Interviewer: A phenylalanine sits among helices and arginine-bearing loops at this site on Cas1, a CRISPR-associated endonuclease from Cyanophyceae.

The target is: MSPLPISPTPSYKGTAATRYFLGLGQLIKHPEFTFTKRTRRPPTDPVNSLLSFGYTLLFNNVLSLLRVEGLNPYLGNLHRSDRPEAQLAFDLMEEFRSPIVDTLVLQQINQNVFSLEDFTPPNEAGGVYLIDSARKRFLQAFEKRIMSEIQHPDSNQAVPYRQAIVLQLRRYKQCLQTGAIYEPFRRAT

The starting 67-residue minibinder is: MSEIEKQINEAIEKGDFESAKNLLIMSNDENIAEKAKKKYKEHKKRTGESSREFELIIKFPLGEYDQ

A model of the two together, with the target as the first chain:
């Protein structure tokens, strides 16, 4: 398994996001897949399609975990009192999308799990999407990824990524109760 | 109308938003998502039934602010 190729903490917006995604694309070893920038609505190439589907899967997991932990997904205005809905869920997405989704997509591509035949040709809007069988295969890989274990930076215990999200949720709850500064998730080196 | 689109519409009409959400995610189709959004809004206006998670998935399917 390749090491985590990128350790970004910045938002996936603006100039920092452009640099991050350019760097991610430079780590692709498969000769038929290229990725230089994030596109969405529609995704315009196979890598963007995998990223988009993975982000949707992660977001669904985050929302489910917020519900189980009794947190309102609209809570999360520690920095921005006028922010729109779902701030807490978006904050968790920013922390986990790279180590869970971006890394998985890179690994799957570099291990030749996908070929160009797993994607539709571009439609009228230029959108490229996984075919049904490939979508199911990626879902299975995502489920394995989110249950895979990491050494948690605070405890040095092996926990699944899904549990790491729960631990960050609980840290957020503690910060609300104490007024302490919330510290984002960082994977142990 | 595709079979998965029919299933999504039926789930919305029953108020089974968990099933509708899962079907929508697996459809991975922007046209189906747009139609489901319209159907959900009509259903919510008519019945008052709603789901915060379904609304978030249809509004922000990538779990990020629109940019």
């Amino acid at each position: 398994m390749s090491p985590l190729p990128i350790s970004p903490t910045p938002s996936y917006k603006g100039t920092a996001a452009t640099r991050y995604f350019l760097g991610l694309g430079q780590l692709i070893k498969h000769p038929e897949f290229t990725f230089t920038k994030r596109t969405r609505r529609p995704p315009t190439d196979p890598v963007n399609s995998l990223l988009s589907f993975g982000y949707t899967l992660l977001f669904n997991n985050v929302l489910s975990l917020l519900r189980v932990e009794g947190l309102n997904p609209y809570l999360g205005n520690l920095h921005r009192s006028d922010r729109p809905e779902a701030q807490l869920a978006f904050d968790l997405m920013e922390e986990f999308r790279s180590p869970i989704v971006d890394t998985l997509v890179l690994q799957q591509i570099n291990q030749n799990v996908f070929s160009l035949e797993d994607f539709t040709p571009p439609n009228e809007a230029g959108g490229v999407y996984l075919i049904d069988s490939a979508r199911k295969r990626f879902l299975q890989a995502f489920e394995k990824r989110i249950m895979s274990e990491i050494q948690h930076p605070d405890s040095n215990q092996a926990v699944p990524y899904r549990q790491a999200i729960v631990l960050q949720l609980r840290r957020y709850k503690q910060c609300l109760q104490t007024g302490a500064i919330y510290e984002p998730f960082r994977r142990a080196t | 109308m595709s079979e998965i689109e029919k299933q999504i519409n039926e789930a919305i009409e029953k108020g089974d938003f968990e099933s509708a959400k899962n079907l929508l995610i697996m459809s991975n189709d922007e046209n189906i998502a747009e139609k489901a959004k319209k159907k959900y809004k009509e259903h919510k206006k008519r019945t008052g039934e709603s789901s915060r998670e379904f609304e978030l998935i249809i509004k922000f399917p990538l779990g990020e602010y629109d940019q």

Designer: That is the target's Phe90. All structures and binding effects here are computed estimates that await experimental confirmation. Mutated residues are the binder's, and the partners they touch are the target's. The reference is the best design so far.

Interviewer: The first candidate has N28D, L56S and Y65L. Asn28 touches Arg135, Leu56 nestles against Phe59, Leu63, Pro73, Tyr74 and Ala86, and Tyr65 meets Pro84 and Phe90. Would it be preferred?

Designer: No, the reference is predicted to bind far better. No reliable pose emerges. Serine may be too small and polar for leucine's hydrophobic patch, though any of the mutations could contribute.

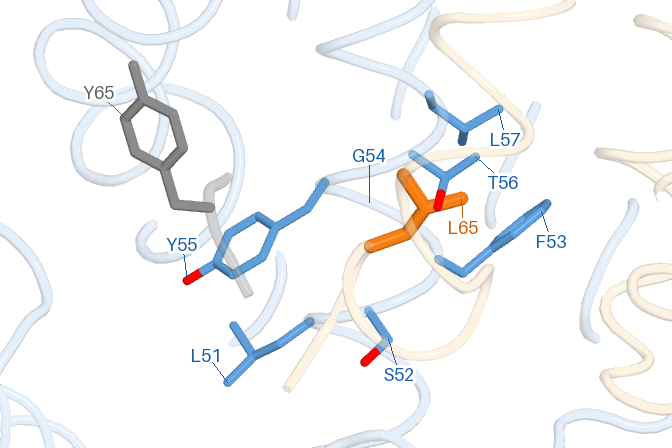
Y65L overlaid on the reference pose near target Phe53, Tyr55 and Thr56, with the old side chain gray, the new orange and target residues blue. These views use one predicted model apiece and draw its polar contacts as dashes; the description keeps to bonds found in a majority of the models.

Interviewer: With R52K, F60T and L62A, Arg52 starts against Tyr74, Phe60 against Phe90, and Leu62 against Arg40 and Ser52. Weaker or stronger?

Designer: Most likely weaker. Lys52 and Thr60 keep those partners, but Ala62 only grazes the target. The binder's Glu64 gains a salt bridge to Arg38, apparently too little to offset two smaller side chains.

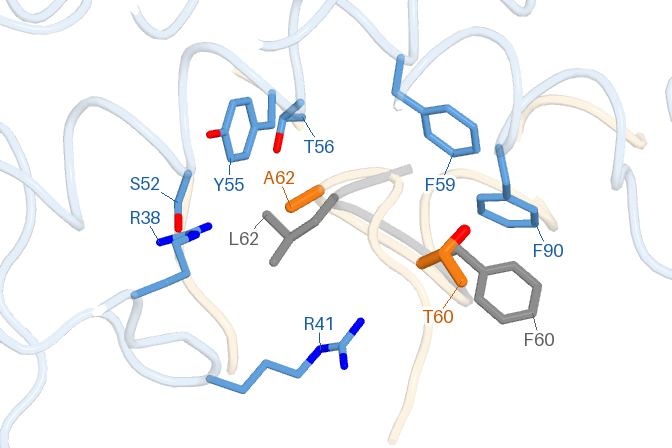
L62A and F60T with target Ser52, Tyr55, Thr56 and Phe90.

Interviewer: Take I25L, E53V and D66E. Ile25 rests on Thr56 and Asn60, while Glu53 and Asp66 form salt bridges with Arg67 and Arg41. Is binding worse or better?

Designer: Far worse in the prediction, with no dependable pose. Valine cannot form a salt bridge and favors helices less than glutamate, which may matter.

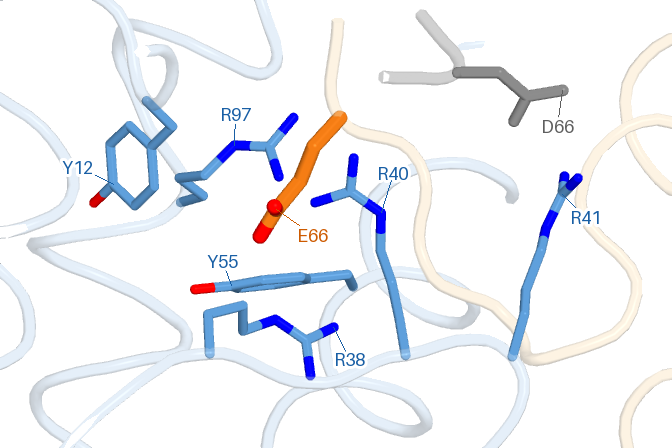
D66E overlaid on the reference pose near target Arg38, Arg40 and Arg41.

Interviewer: N28D and Y65L, at the Arg135 and Phe90 contacts, now come with I57M. Ile57 touches Phe59, Asn60 and Leu63. Is this preferred?

Designer: Yes, it is predicted to bind better, and all three carry forward. Asp28 touches Phe53 and Arg135, Met57 lies on Phe59 and Asn60, and Leu65 keeps Phe90. Negative charge near arginine and a flexible hydrophobic chain could both help. The two shared mutations also make L56S the suspect in the first candidate.

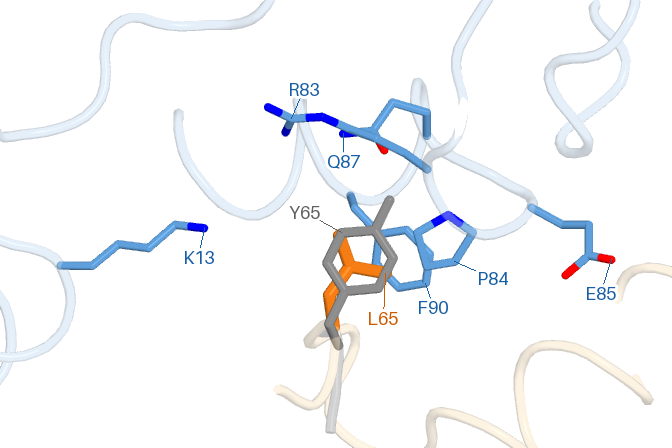
Y65L with target Pro84, Glu85 and Phe90.

Interviewer: What about D28E, E55D and D66F? Asp28 meets Phe53 and Arg135, and neither Glu55 nor Asp66 has a steady partner. Weaker or stronger?

Designer: Much weaker, by the computation, and no convincing pose forms. Glutamate may be too long at 28, or Asp55 may destabilize its helix, but contacts cannot settle it.

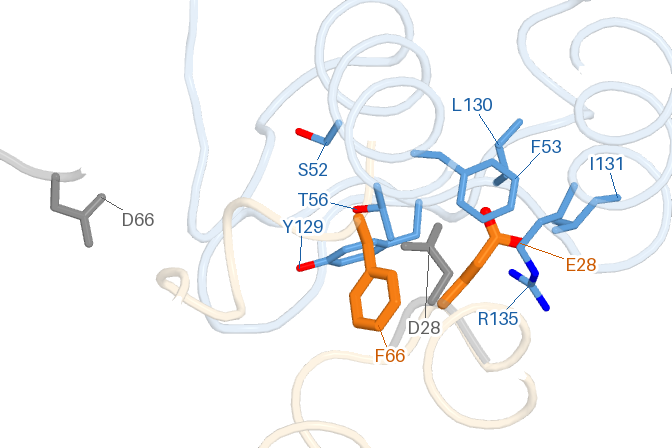
D28E and D66F overlaid on the reference pose near target Phe53, Tyr129 and Arg135.

Interviewer: M57V and F60Y change Met57, on Phe59 and Asn60, and Phe60, on Phe90. Worse or better?

Designer: Predicted binding is far worse. Val57 only brushes Leu63, while Tyr60 touches Phe59 and Phe90. Valine probably lacks the reach of methionine or isoleucine, although tyrosine's hydroxyl might also be costly.

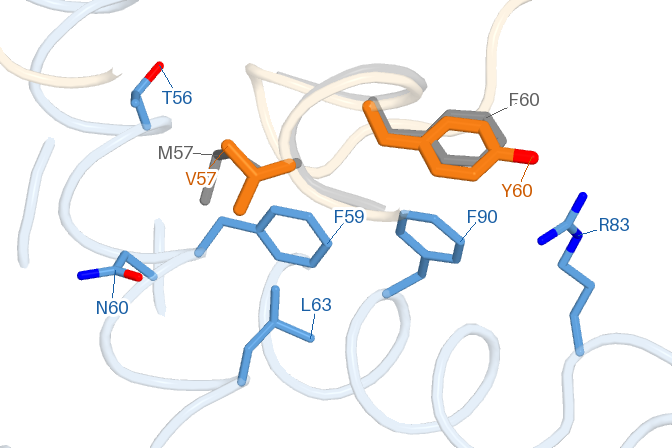
F60Y and M57V with target Phe59, Asn60, Leu63 and Phe90.

Interviewer: Consider E53L and L56Q. Glu53 touches Leu63 and pairs with Arg67, and Leu56 contacts Phe59, Leu63 and Ala86. Would these be favored?

Designer: No, the predictions strongly favor the reference, and leave this pose uncertain. The likely problem is a polar amide on a hydrophobic patch, a lost charge pair, or both.

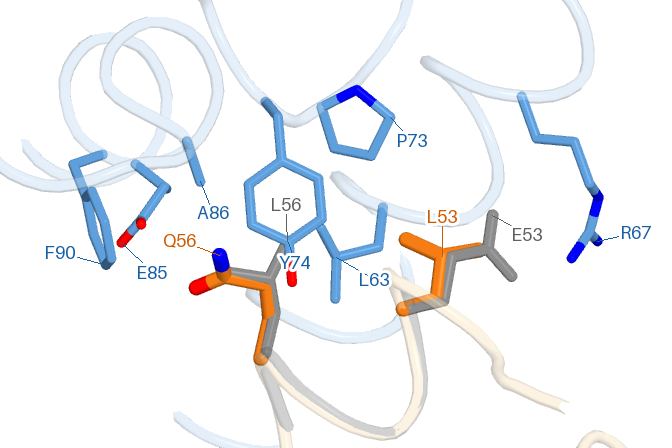
L56Q and E53L overlaid on the reference pose near target Leu63, Arg67 and Ala86.

Interviewer: Now D28N, E30P and M57E. Asp28 sits by Phe53 and Arg135, Glu30 by Arg41 and Pro42, and Met57 by Phe59 and Asn60. Weaker or stronger?

Designer: Far weaker is the expectation, without a trustworthy pose. Glu57 would put charge against an aromatic ring, and proline could disturb the binder's third helix.

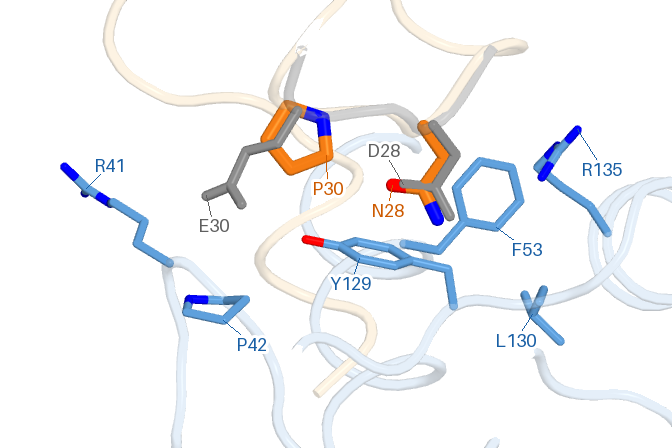
D28N and E30P overlaid on the reference pose near target Arg41, Phe53 and Arg135.

Interviewer: In R52V, L62H and D66W, Arg52 leaves Tyr74, Leu62 leaves Arg40 and Ser52, and Asp66 has no steady contact to lose. Worse or better?

Designer: Much worse, as modelled, with no settled pose. Histidine may fit leucine's space poorly, and removing an acid could reduce attraction to the arginine-rich site.

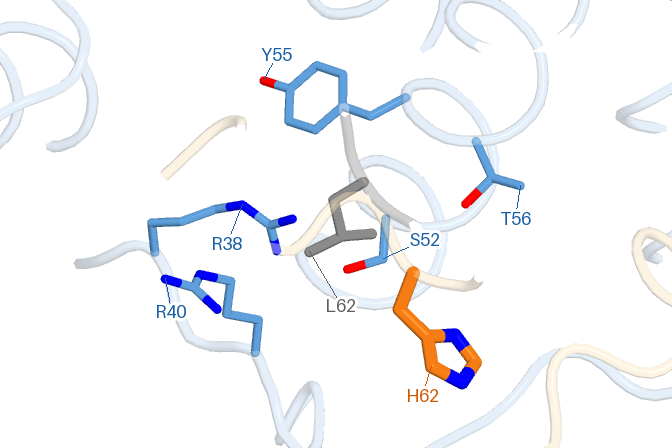
L62H with target Arg38, Arg40 and Ser52.

Interviewer: I25V and S27A alter Ile25, on Thr56 and Asn60, and Ser27, which skims Arg135. Is that preferred?

Designer: Yes, predicted binding improves, and both join the reference. Their partners stay the same. Elsewhere, the binder's Glu18 and Lys21 gain hydrogen bonds to Ser64, and Lys21 another to the Asn60 backbone, while Glu53 loses its Arg67 salt bridge. Smaller valine may let the second helix settle closer, though neither mutation is isolated.

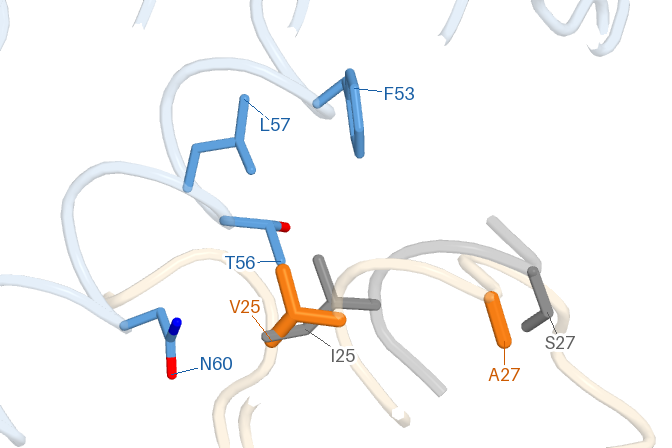
I25V and S27A with target Phe53, Thr56 and Asn60.

Interviewer: Next come E42S, K59M and P61L. Glu42 and Lys59 lack steady contacts, and the Pro61 backbone hydrogen-bonds to Thr56. Weaker or stronger?

Designer: Probably neither. The predictions are roughly equal, so the reference stays. Ser42 and Met59 remain unengaged, and Leu61 grazes Arg41 and Thr56. The pose shifts, trading hydrogen bonds at Ser64 and Asn60 for others at Arg135 and Phe53, which may balance out.

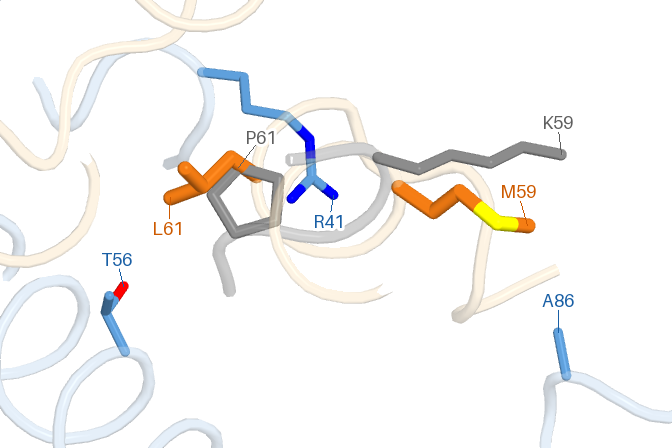
P61L and K59M with target Arg41, Thr56 and Ala86.

Interviewer: Then D28P, L62Q and E64Q. Asp28 now has a salt bridge with Arg135, Leu62 touches Arg40 and Ser52, and Glu64 pairs with Arg40 and Arg97. Worse or better?

Designer: Far worse by prediction. Pro28 and Gln62 make only glancing contact, and Gln64 hydrogen-bonds to Arg41 instead. Neutralizing both acids removes their salt bridges, a plausible cause.

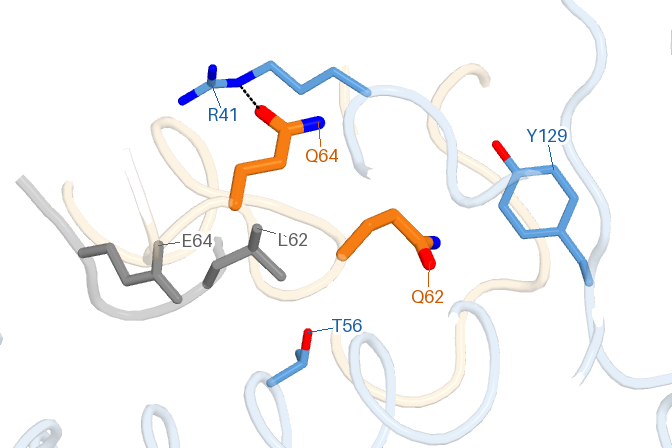
L62Q and E64Q, with the old binder laid onto the new pose, near target Arg41, Thr56 and Tyr129.

Interviewer: E30P and L56S replace Glu30, which brushes Arg41 and Tyr129, and Leu56, on Leu63 and Ala86. Would they be preferred?

Designer: No, the reference is expected to bind far better. No credible pose appears. Lost hydrophobic packing could explain it, but so could proline in a helix.

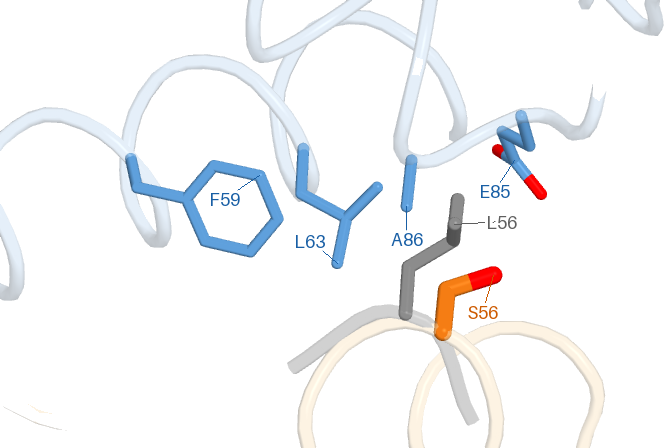
L56S with target Phe59, Leu63 and Ala86.

Interviewer: And N31A with L56S? Asn31 has no steady partner, and Leu56 has Leu63 and Ala86. Weaker or stronger?

Designer: Much weaker, most likely, again without a reliable pose. Since Asn31 makes no steady contact, this points more directly to losing Leu56.

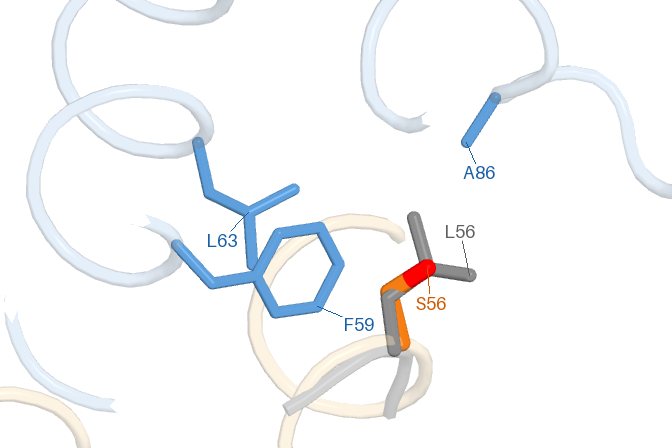
L56S overlaid on the reference pose near target Phe59, Leu63 and Ala86.

Interviewer: With D28N, P61Q and L65I, Asp28 starts paired with Arg135, Pro61 bonded to Thr56, and Leu65 against Phe90. Worse or better?

Designer: Worse in the prediction. The pose shifts: Asn28 keeps only Phe53, Gln61 skims Thr56, and Ile65 moves to Phe59 and Ala86. The binder's Phe60 also leaves Phe90. Losing that packing and the salt bridge probably accounts for it.

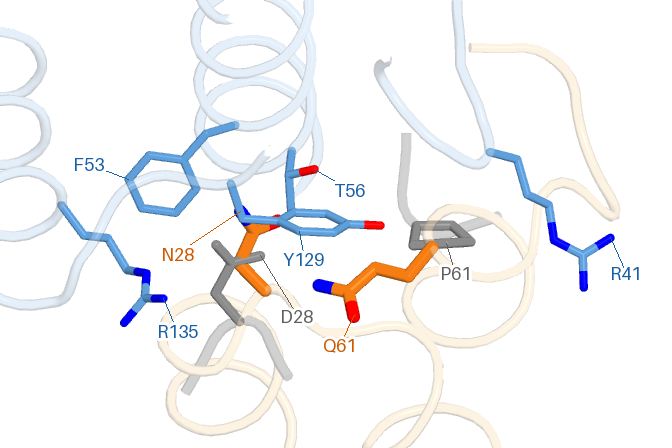
D28N and P61Q with target Phe53, Thr56 and Arg135.

Interviewer: Which design comes out best overall?

Designer: The one with I25V, S27A, N28D, I57M and Y65L, which has a confidently modelled interface and is predicted to bind better than the start.

Its sequence is: MSEIEKQINEAIEKGDFESAKNLLVMADDENIAEKAKKKYKEHKKRTGESSREFELMIKFPLGELDQ

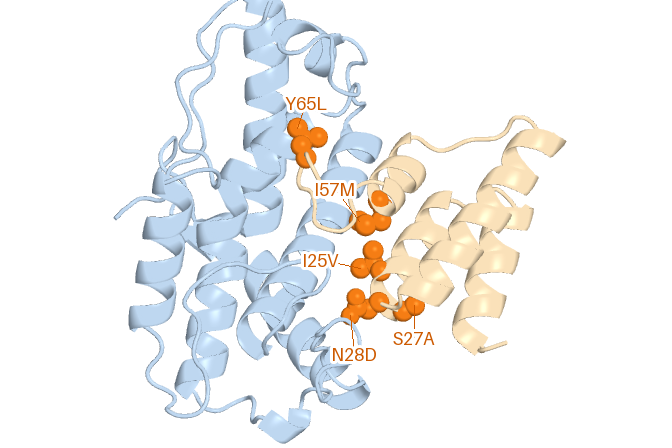
The final complex, with the target pale blue, the binder pale orange and side chains changed from the start as orange spheres.

Interviewer: What does this target want from a binder?

Designer: The predictions favor hydrophobic packing flanked by acids. The binder's Leu56 and Met57 cover the patch around target Phe59, Leu63 and Ala86, while Phe60 and Leu65 meet Phe90, and Leu62 rests on Arg40 and Ser52. Asp28 pairs with target Arg135, and Glu64 with Arg40 and Arg97. Compact Val25 lies on Thr56 and Asn60, and polar Glu18 and Lys21 hydrogen-bond to Ser64.

The clearest thing to avoid is a polar residue at binder position 56. The predictions also disfavor shortening or charging 57, replacing Leu62 with something small or polar, and neutralizing 28 or 64, though those changes always come with other mutations.